# Substitutions in a minibinder against a putative superoxide reductase

The target is the putative superoxide reductase of Methanocaldococcus jannaschii.

Target sequence: MTHYCGINRMKEGTDFEKKHTPFIECKDRVKANDYFEVKISTGIPHPMEDNHFIHWIELYMGDLYLARVDFTQFMKPEVKLMVKAPSKEHEKFILRALMRCNLHGVWEYEKEILLE

Starting binder sequence: MSLLELIKLLIELVKKILKRIGDYRAMREAVKDIENAAEFYIKIGLKDENILQMLTDRAASIFRKHGYLDEAKEYGKKGYEIIKKNQ

The predicted pose of the binder on its target:
């Protein structure tokens, strides 16, 4: 089936949504200009099979592209990245992750992080 | 149209937009990435329509990488229209 789906976002918290959502785990508060760890993973296990797997995860700070990690079906769809917090210009910033399942589209998750 | 012809249309759309912007380095990067991804998707046996969708979303990602956020949205819409028209 071909149709433009845009980017999907978890709404009801179903298992289908949790399998496809690139959840962000990191500290809620970070010091400006310091490095902090960001873990991105599916909420529950997603298949990693020849014809059905998570092909990539991307991370953005606001609209700024930080990284893409490409997977093969022989990998767990999980990444840990060291990210440098922005300078103290605002009280907070947004991390945004995107993830592509080859069958079920692109999915997003956002996390607001406070700058100290 | 064949899978290869449709992939070529998707690549030509990347070239058209990046030439309009004047970013030839991003264009060379995008074309190479799409060709390599296409080879991989074919090798692992994805269905044709799925390959085209995967390539479209991957190209949109490359536009975002270079800060061309509006063009990433334009590409996604136009790419999926190419796929839909040629079913």
């Amino acid at each position: 089936m071909t149709h433009y789906c845009g980017i999907n976002r978890m709404k009801e918290g179903t298992d289908f949504e949790k399998k496809h959502t690139p959840f962000i785990e990191c500290k809620d508060r970070v010091k400006a200009n310091d490095y902090f760890e960001v873990k991105i993973s599916t909420g529950i296990p997603h298949p990693m099979e020849d014809n059905h797997f998570i092909h990539w995860i991307e991370l953005y700070m606001g609209d700024l592209y930080l990284a893409r990690v490409d997977f093969t079906q022989f990998m767990k769809p999980e990444v840990k990245l060291m990210v440098k917090a922005p300078s103290k210009e605002h009280e907070k910033f947004i991390l945004r992750a995107l993830m592509r399942c080859n069958l079920h589209g692109v999915w997003e998750y956002e996390k607001e992080i406070l700058l100290e | 149209m064949s899978l290869l012809e449709l992939i070529k249309l998707l690549i030509e759309l990347v070239k058209k937009i990046l030439k309009r912007i004047g970013d030839y380095r991003a264009m060379r990067e995008a074309v190479k990435d799409i060709e390599n991804a296409a080879e991989f998707y074919i090798k692992i046996g994805l269905k044709d329509e799925n390959i085209l969708q995967m390539l479209t979303d991957r190209a949109a990602s490359i536009f975002r990488k270079h800060g061309y956020l509006d063009e990433a949205k334009e590409y996604g819409k136009k790419g999926y229209e190419i796929i839909k028209k040629n079913q």

Every complex described here is a computed model, so the binding outcomes drawn from it are predictions rather than measurements.

## 1. Y80F and E81D

In the starting binder, Y80 on helix 4 rests against target Y4 and hydrogen-bonds to target R100, while E81 has no lasting contact. The pair is predicted to be harmless but no help, and the starting design remains the parent. F80 lies against target T2, and helix 3 picks up contacts with target H3, which may offset the lost hydrogen bond.

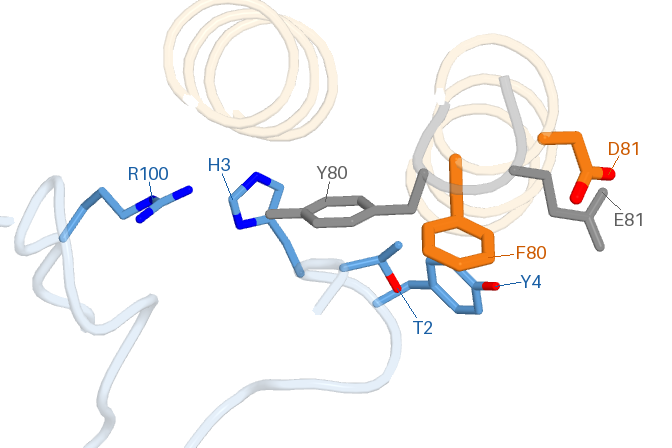
Y80F and E81D near target T2, H3, Y4 and R100, with old side chains gray, new ones orange and target residues blue. Throughout, dashed lines are the polar contacts of just the one model drawn; only those that persist from model to model count as bonds in the text.

## 2. Q53I and Y80F

Y80F again removes the hydroxyl that bonds to target R100. Q53, on helix 3, hydrogen-bonds to the backbone of target M1. The predicted effect is slightly positive, and this mutant becomes the parent. I53 only grazes target R100 and F80 has no regular partner, so the contacts do not explain the small gain.

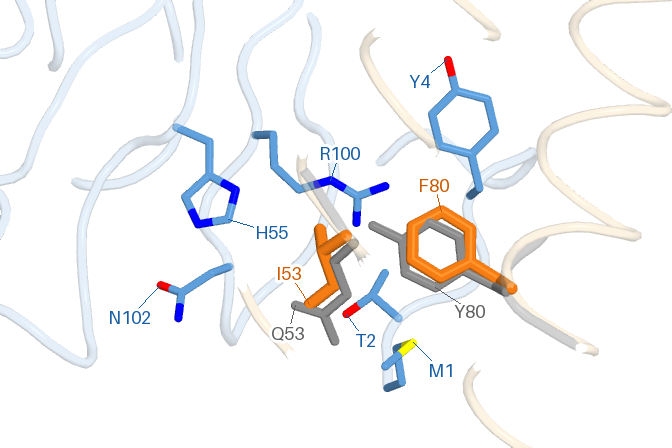
Q53I and Y80F with target M1, T2, Y4, H55, R100 and N102.

## 3. R64M and K73L

Binder R64, on helix 3, forms a salt bridge with target E58 and hydrogen-bonds to target Y4 and Y60. K73, on helix 4, brushes target C5. These substitutions are predicted to impair binding severely, and no reliable pose emerges. Methionine cannot replace arginine's charge or polar bonds, a plausible cause, although K73L may contribute.

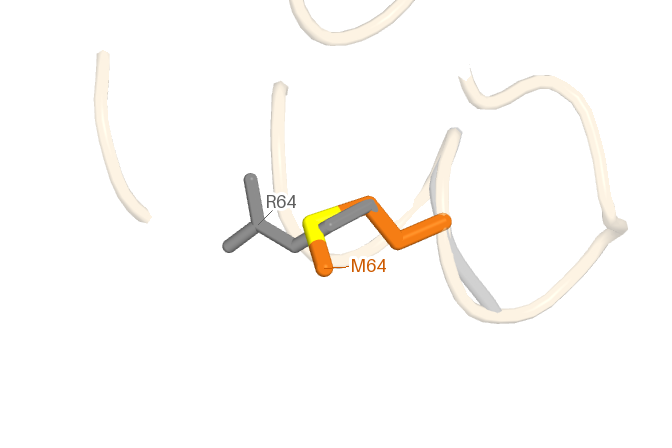
R64M, with the parent laid onto the mutant's pose.

## 4. K47H, D57E and S61F

On helix 3, D57 pairs with target R100 and hydrogen-bonds to target W56, while S61 hydrogen-bonds to target E58. Loop residue K47 has no steady partner. The mutant is expected to be a much weaker binder, and its placement is uncertain. The longer acid may misalign the salt bridge, or phenylalanine may crowd a small polar site.

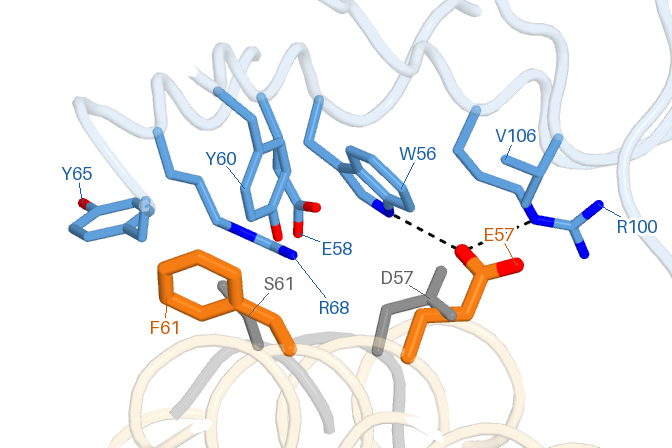
D57E and S61F among target W56, E58, Y60, Y65 and R100.

## 5. E49M and K84D

Neither E49 on helix 3 nor K84 on helix 4 consistently touches the target. The predicted effect is neutral, so the parent stays. The binder shifts: D84 meets target M1, M49 skims target Y4, and Y41 hydrogen-bonds to target D70. New contacts alone need not improve a prediction.

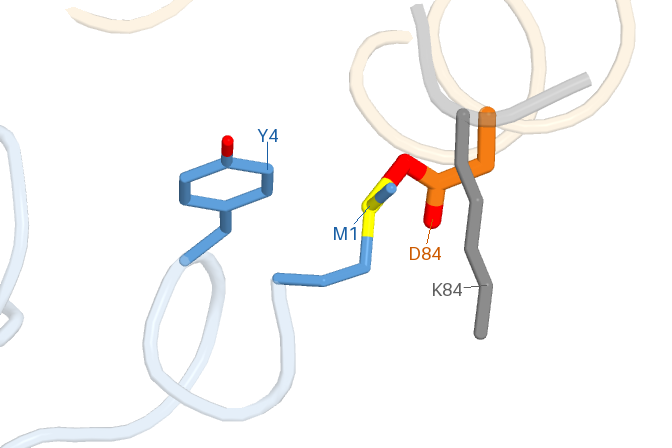
K84D beside target M1 and Y4.

## 6. Y41R, F80S and Q87F

Y41 on helix 2, F80 on helix 4 and the terminal Q87 all lack stable target contacts in the parent. Replacing them is predicted to be very harmful, leaving no dependable pose. The parent's contacts offer no explanation, though losing aromatic side chains might disturb the binder's own packing.

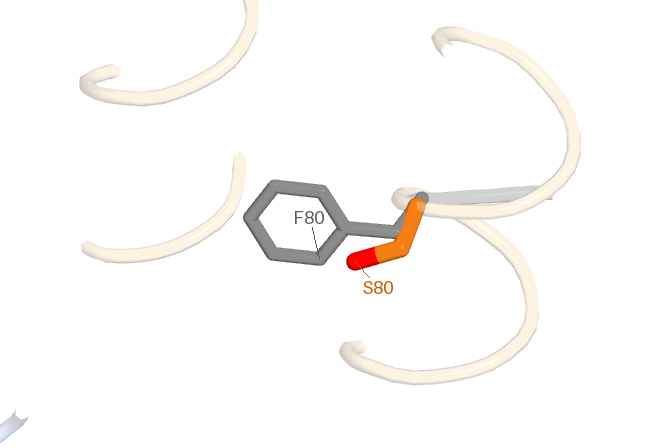
F80S, with the parent superimposed on the mutant's pose.

## 7. N50H and I83V

Binder N50, on helix 3, sits against target N102 and hydrogen-bonds to it, whereas I83 on helix 4 has no regular contact. The predicted effect is negative. In a shifted pose, H50 lies against target L103 without the N102 bond. The larger ring may fit this polar site poorly, but its effect cannot be separated from that of I83V.

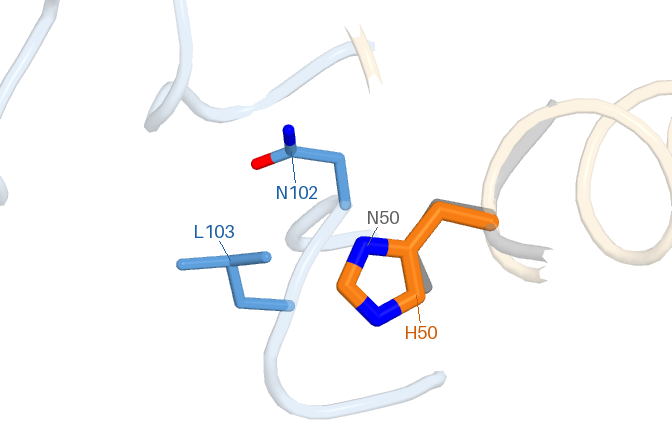
N50H beside target N102 and L103.

## 8. N50S and K73H

Serine now replaces N50, the partner of target N102, and histidine replaces K73, which lightly touches target C5. This mutant is expected to be a weaker binder. S50 still hydrogen-bonds to target N102 but no longer nestles against it, and H73 grazes target Y4. Perhaps position 50 needs a close fit as well as the bond.

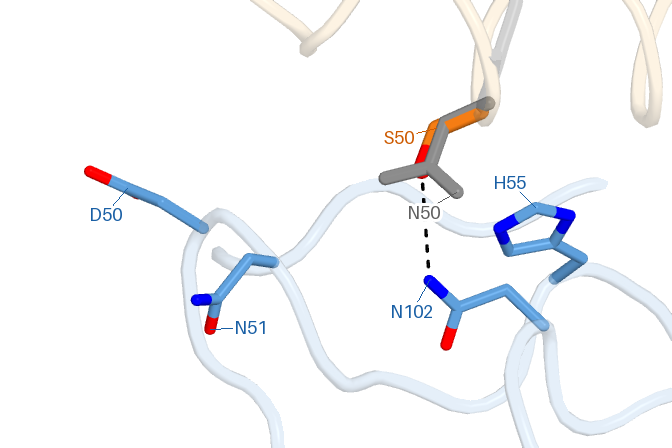
Binder N50S with target D50, N51, H55 and N102.

## 9. D57I and K73I

Isoleucine replaces both D57, which bonds to target W56 and R100, and K73, at the edge of target C5. The predicted effect is strongly negative, and the model cannot place the binder with confidence. A likely reason is that target R100 loses its countercharge.

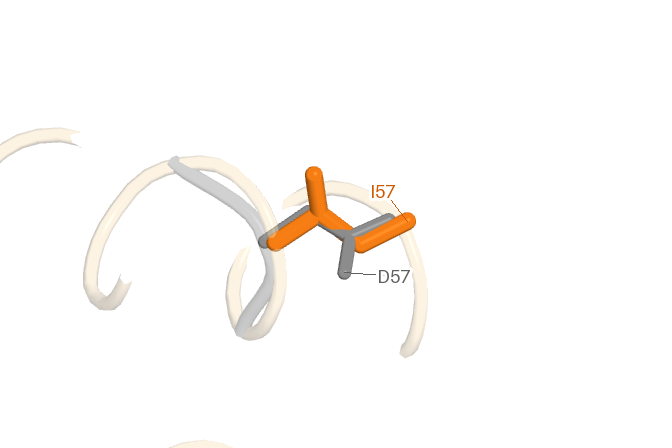
D57I, with the parent overlaid on the mutant's pose.

## 10. M54H and K65L

Both positions lie on helix 3, where M54 presses against target H55 and K65 against target Y65. The pair is predicted to impair binding greatly. No trustworthy pose remains to inspect, but long, flexible side chains may follow these rings better than their replacements do.

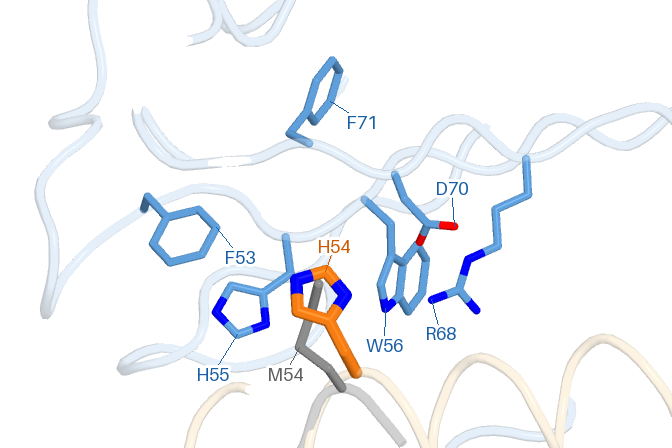
M54H amid target F53, H55, W56, R68, D70 and F71.

## 11. N50H, D57T and R58Y

Along helix 3, N50 bonds to target N102 and D57 to target W56 and R100. R58 forms a salt bridge with target D70, close to the like charge of target R68. A far weaker binder is expected, with no settled pose. Losing the salt bridges probably outweighs any relief of repulsion.

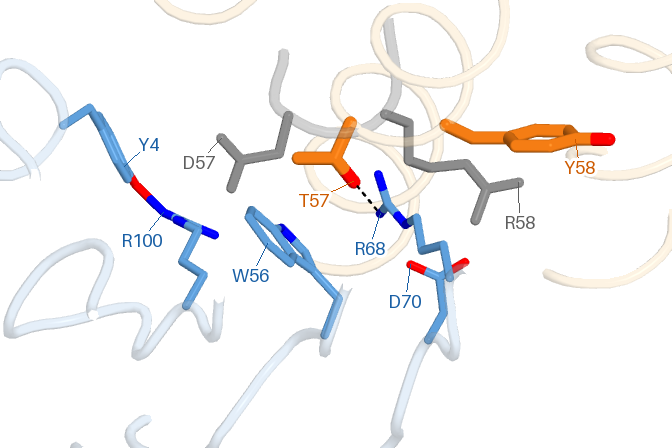
D57T and R58Y with target Y4, W56, R68, D70 and R100.

## 12. I53M and F80Y

Binder I53 just reaches target R100, and F80 has no persistent contact. The substitutions are predicted to be harmful. M53 makes the same glancing contact, while Y80 recovers its packing with target Y4 and its hydrogen bond to target R100. The contacts do not account for the decline, a reminder that an extra hydrogen bond guarantees nothing.

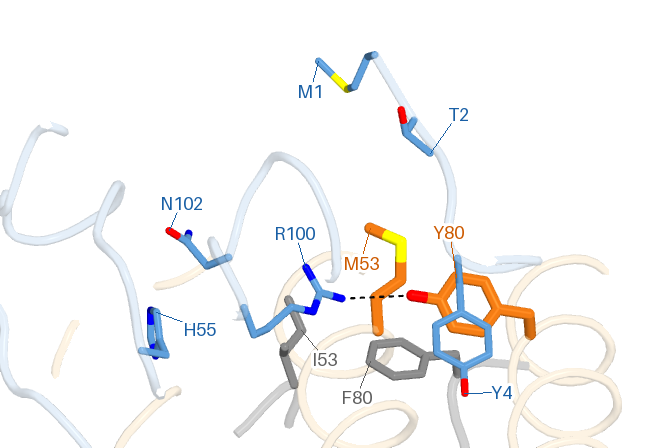
I53M and F80Y near target M1, T2, Y4, H55, R100 and N102.

## 13. E49M and D57L

Binder E49 has no steady partner, whereas D57 engages target W56 and R100. The predicted effect is sharply negative, and no convincing pose is found. Since E49M is tolerated in mutant 5, suspicion falls on D57L: leucine resembles aspartate in shape but cannot form its salt bridge or side-chain hydrogen bond.

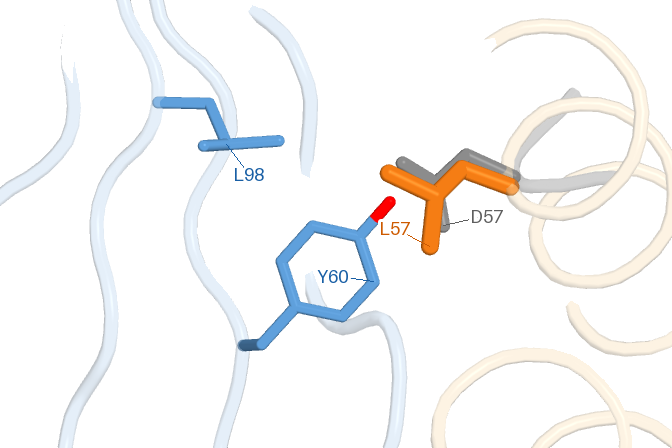
D57L with target Y60 and L98.

## 14. E81D and K84D

On helix 4, neither E81 nor K84 holds a lasting contact with the target. Together the substitutions are predicted to improve binding, and the mutant becomes the parent. D84 rests on target T2 and hydrogen-bonds to the backbone and side chain of target H3, while D81 stays unengaged. As the pose shifts, binder Y41, K47 and E49 gain hydrogen bonds to target D70, N51 and H3, respectively.

A short hydrogen-bond acceptor may suit the target's N-terminal loop. However, each substitution has appeared in a neutral mutant (1 and 5), so neither earns the credit alone.

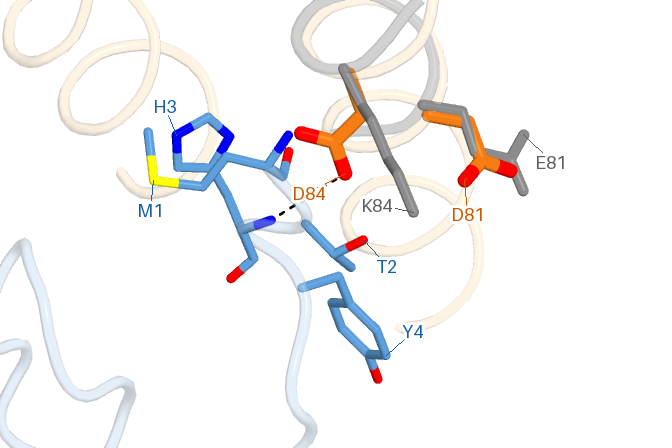
E81D and K84D with target M1, T2, H3 and Y4.

## 15. R64I and D84M

In the new parent, R64 pairs with target E58, bonds to and lies against target Y60, and sits near the like-charged target R68. D84 contacts target T2 and H3. The mutant is expected to be a much weaker binder, and its pose is unreliable. As in mutant 3, a hydrophobic residue at position 64 presumably leaves target E58 unpaired, though losing D84 may also matter.

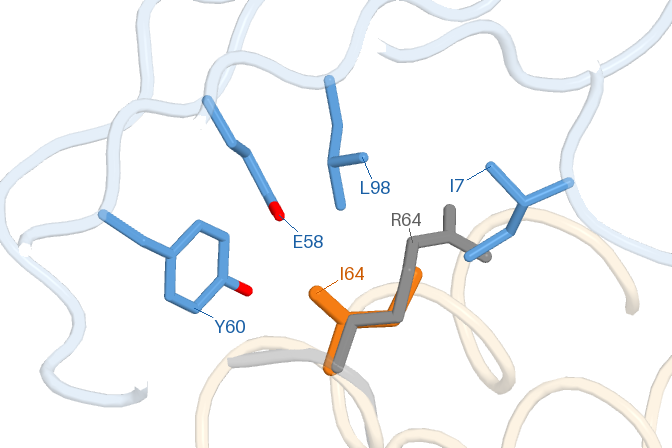
R64I with target I7, E58, Y60 and L98.

## 16. E49M, N50D and K77E

Binder E49 touches and hydrogen-bonds to target H3. N50 lies against target H55 and N102, bonding to the latter, and K77 on helix 4 leans on target Y4. The combination is predicted to be helpful and is carried forward as the parent. D50 keeps the N102 bond and adds one to target H55, M49 packs against target H3, and E77 has no steady contact.

Unlike histidine or serine, aspartate preserves asparagine's shape, and it may accept a hydrogen bond from target H55 more readily. The other substitutions could share in the gain.

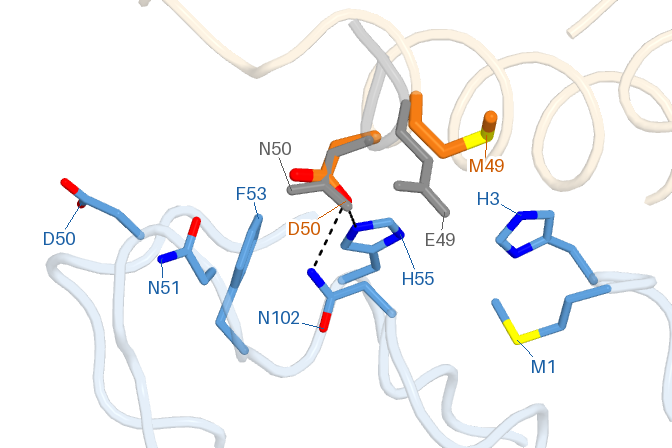
Binder N50D and E49M with target M1, H3, N51, F53, H55 and N102.

## 17. M49P and D84L

Binder M49 lies against target H3, and D84 against target T2. The predicted effect is negative, so the parent is kept. P49 has no regular contact, L84 meets target M1, and binder D50 loses its hydrogen bond to target H55. Proline may alter the start of helix 3, or leucine may suit the polar loop less well than aspartate.

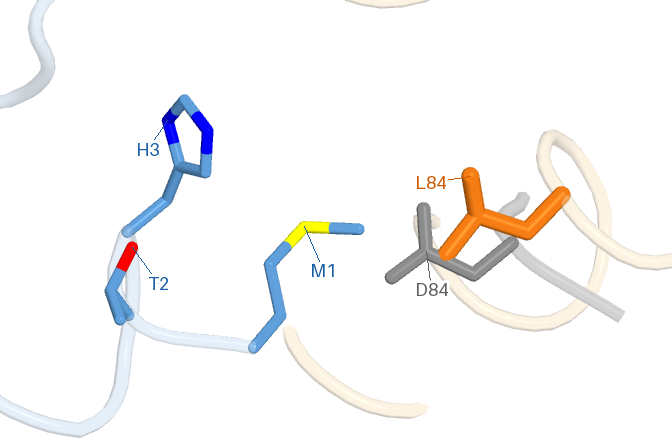
D84L beside target M1, T2 and H3.

## What this target wants from a binder

The best design is mutant 16, which carries E49M, N50D, Q53I, K77E, Y80F, E81D and K84D. It is expected to be a far stronger binder than the starting design, although confidence in its modelled interface is only moderate.

Final binder sequence: MSLLELIKLLIELVKKILKRIGDYRAMREAVKDIENAAEFYIKIGLKDMDILIMLTDRAASIFRKHGYLDEAKEYGEKGFDIIDKNQ

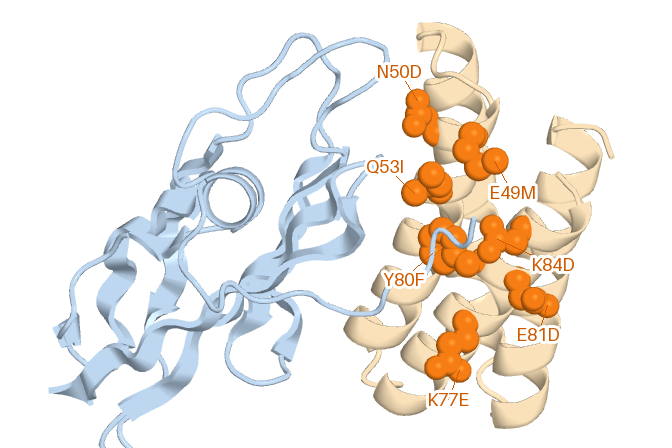
The final complex, with the target pale blue, the binder pale orange and side chains that differ from the start as orange spheres.

The predictions favor a helix 3 that complements the charges on the target's strands: aspartate at 57 for target R100 and W56, arginine at 58 for target D70, and arginine at 64 for target E58 and Y60. Around these, they favor keeping a small polar S61 for target E58, and the flexible M54 and K65 against target H55 and Y65.

Toward the target's loops, the preferred design places aspartate at 50 by target H55 and N102, and at 84 by target T2. Hydrophobic M49, I53 and F80 gather around target H3.

The predictions discourage hydrophobic residues at 57 or 64, and every mutant that replaces D57 fares far worse, even the one with glutamate. They also disfavor the mutants carrying histidine or serine at 50, proline at 49, or a hydrophobic residue at 84. Because every mutant combines substitutions, these preferences for single positions remain inferences.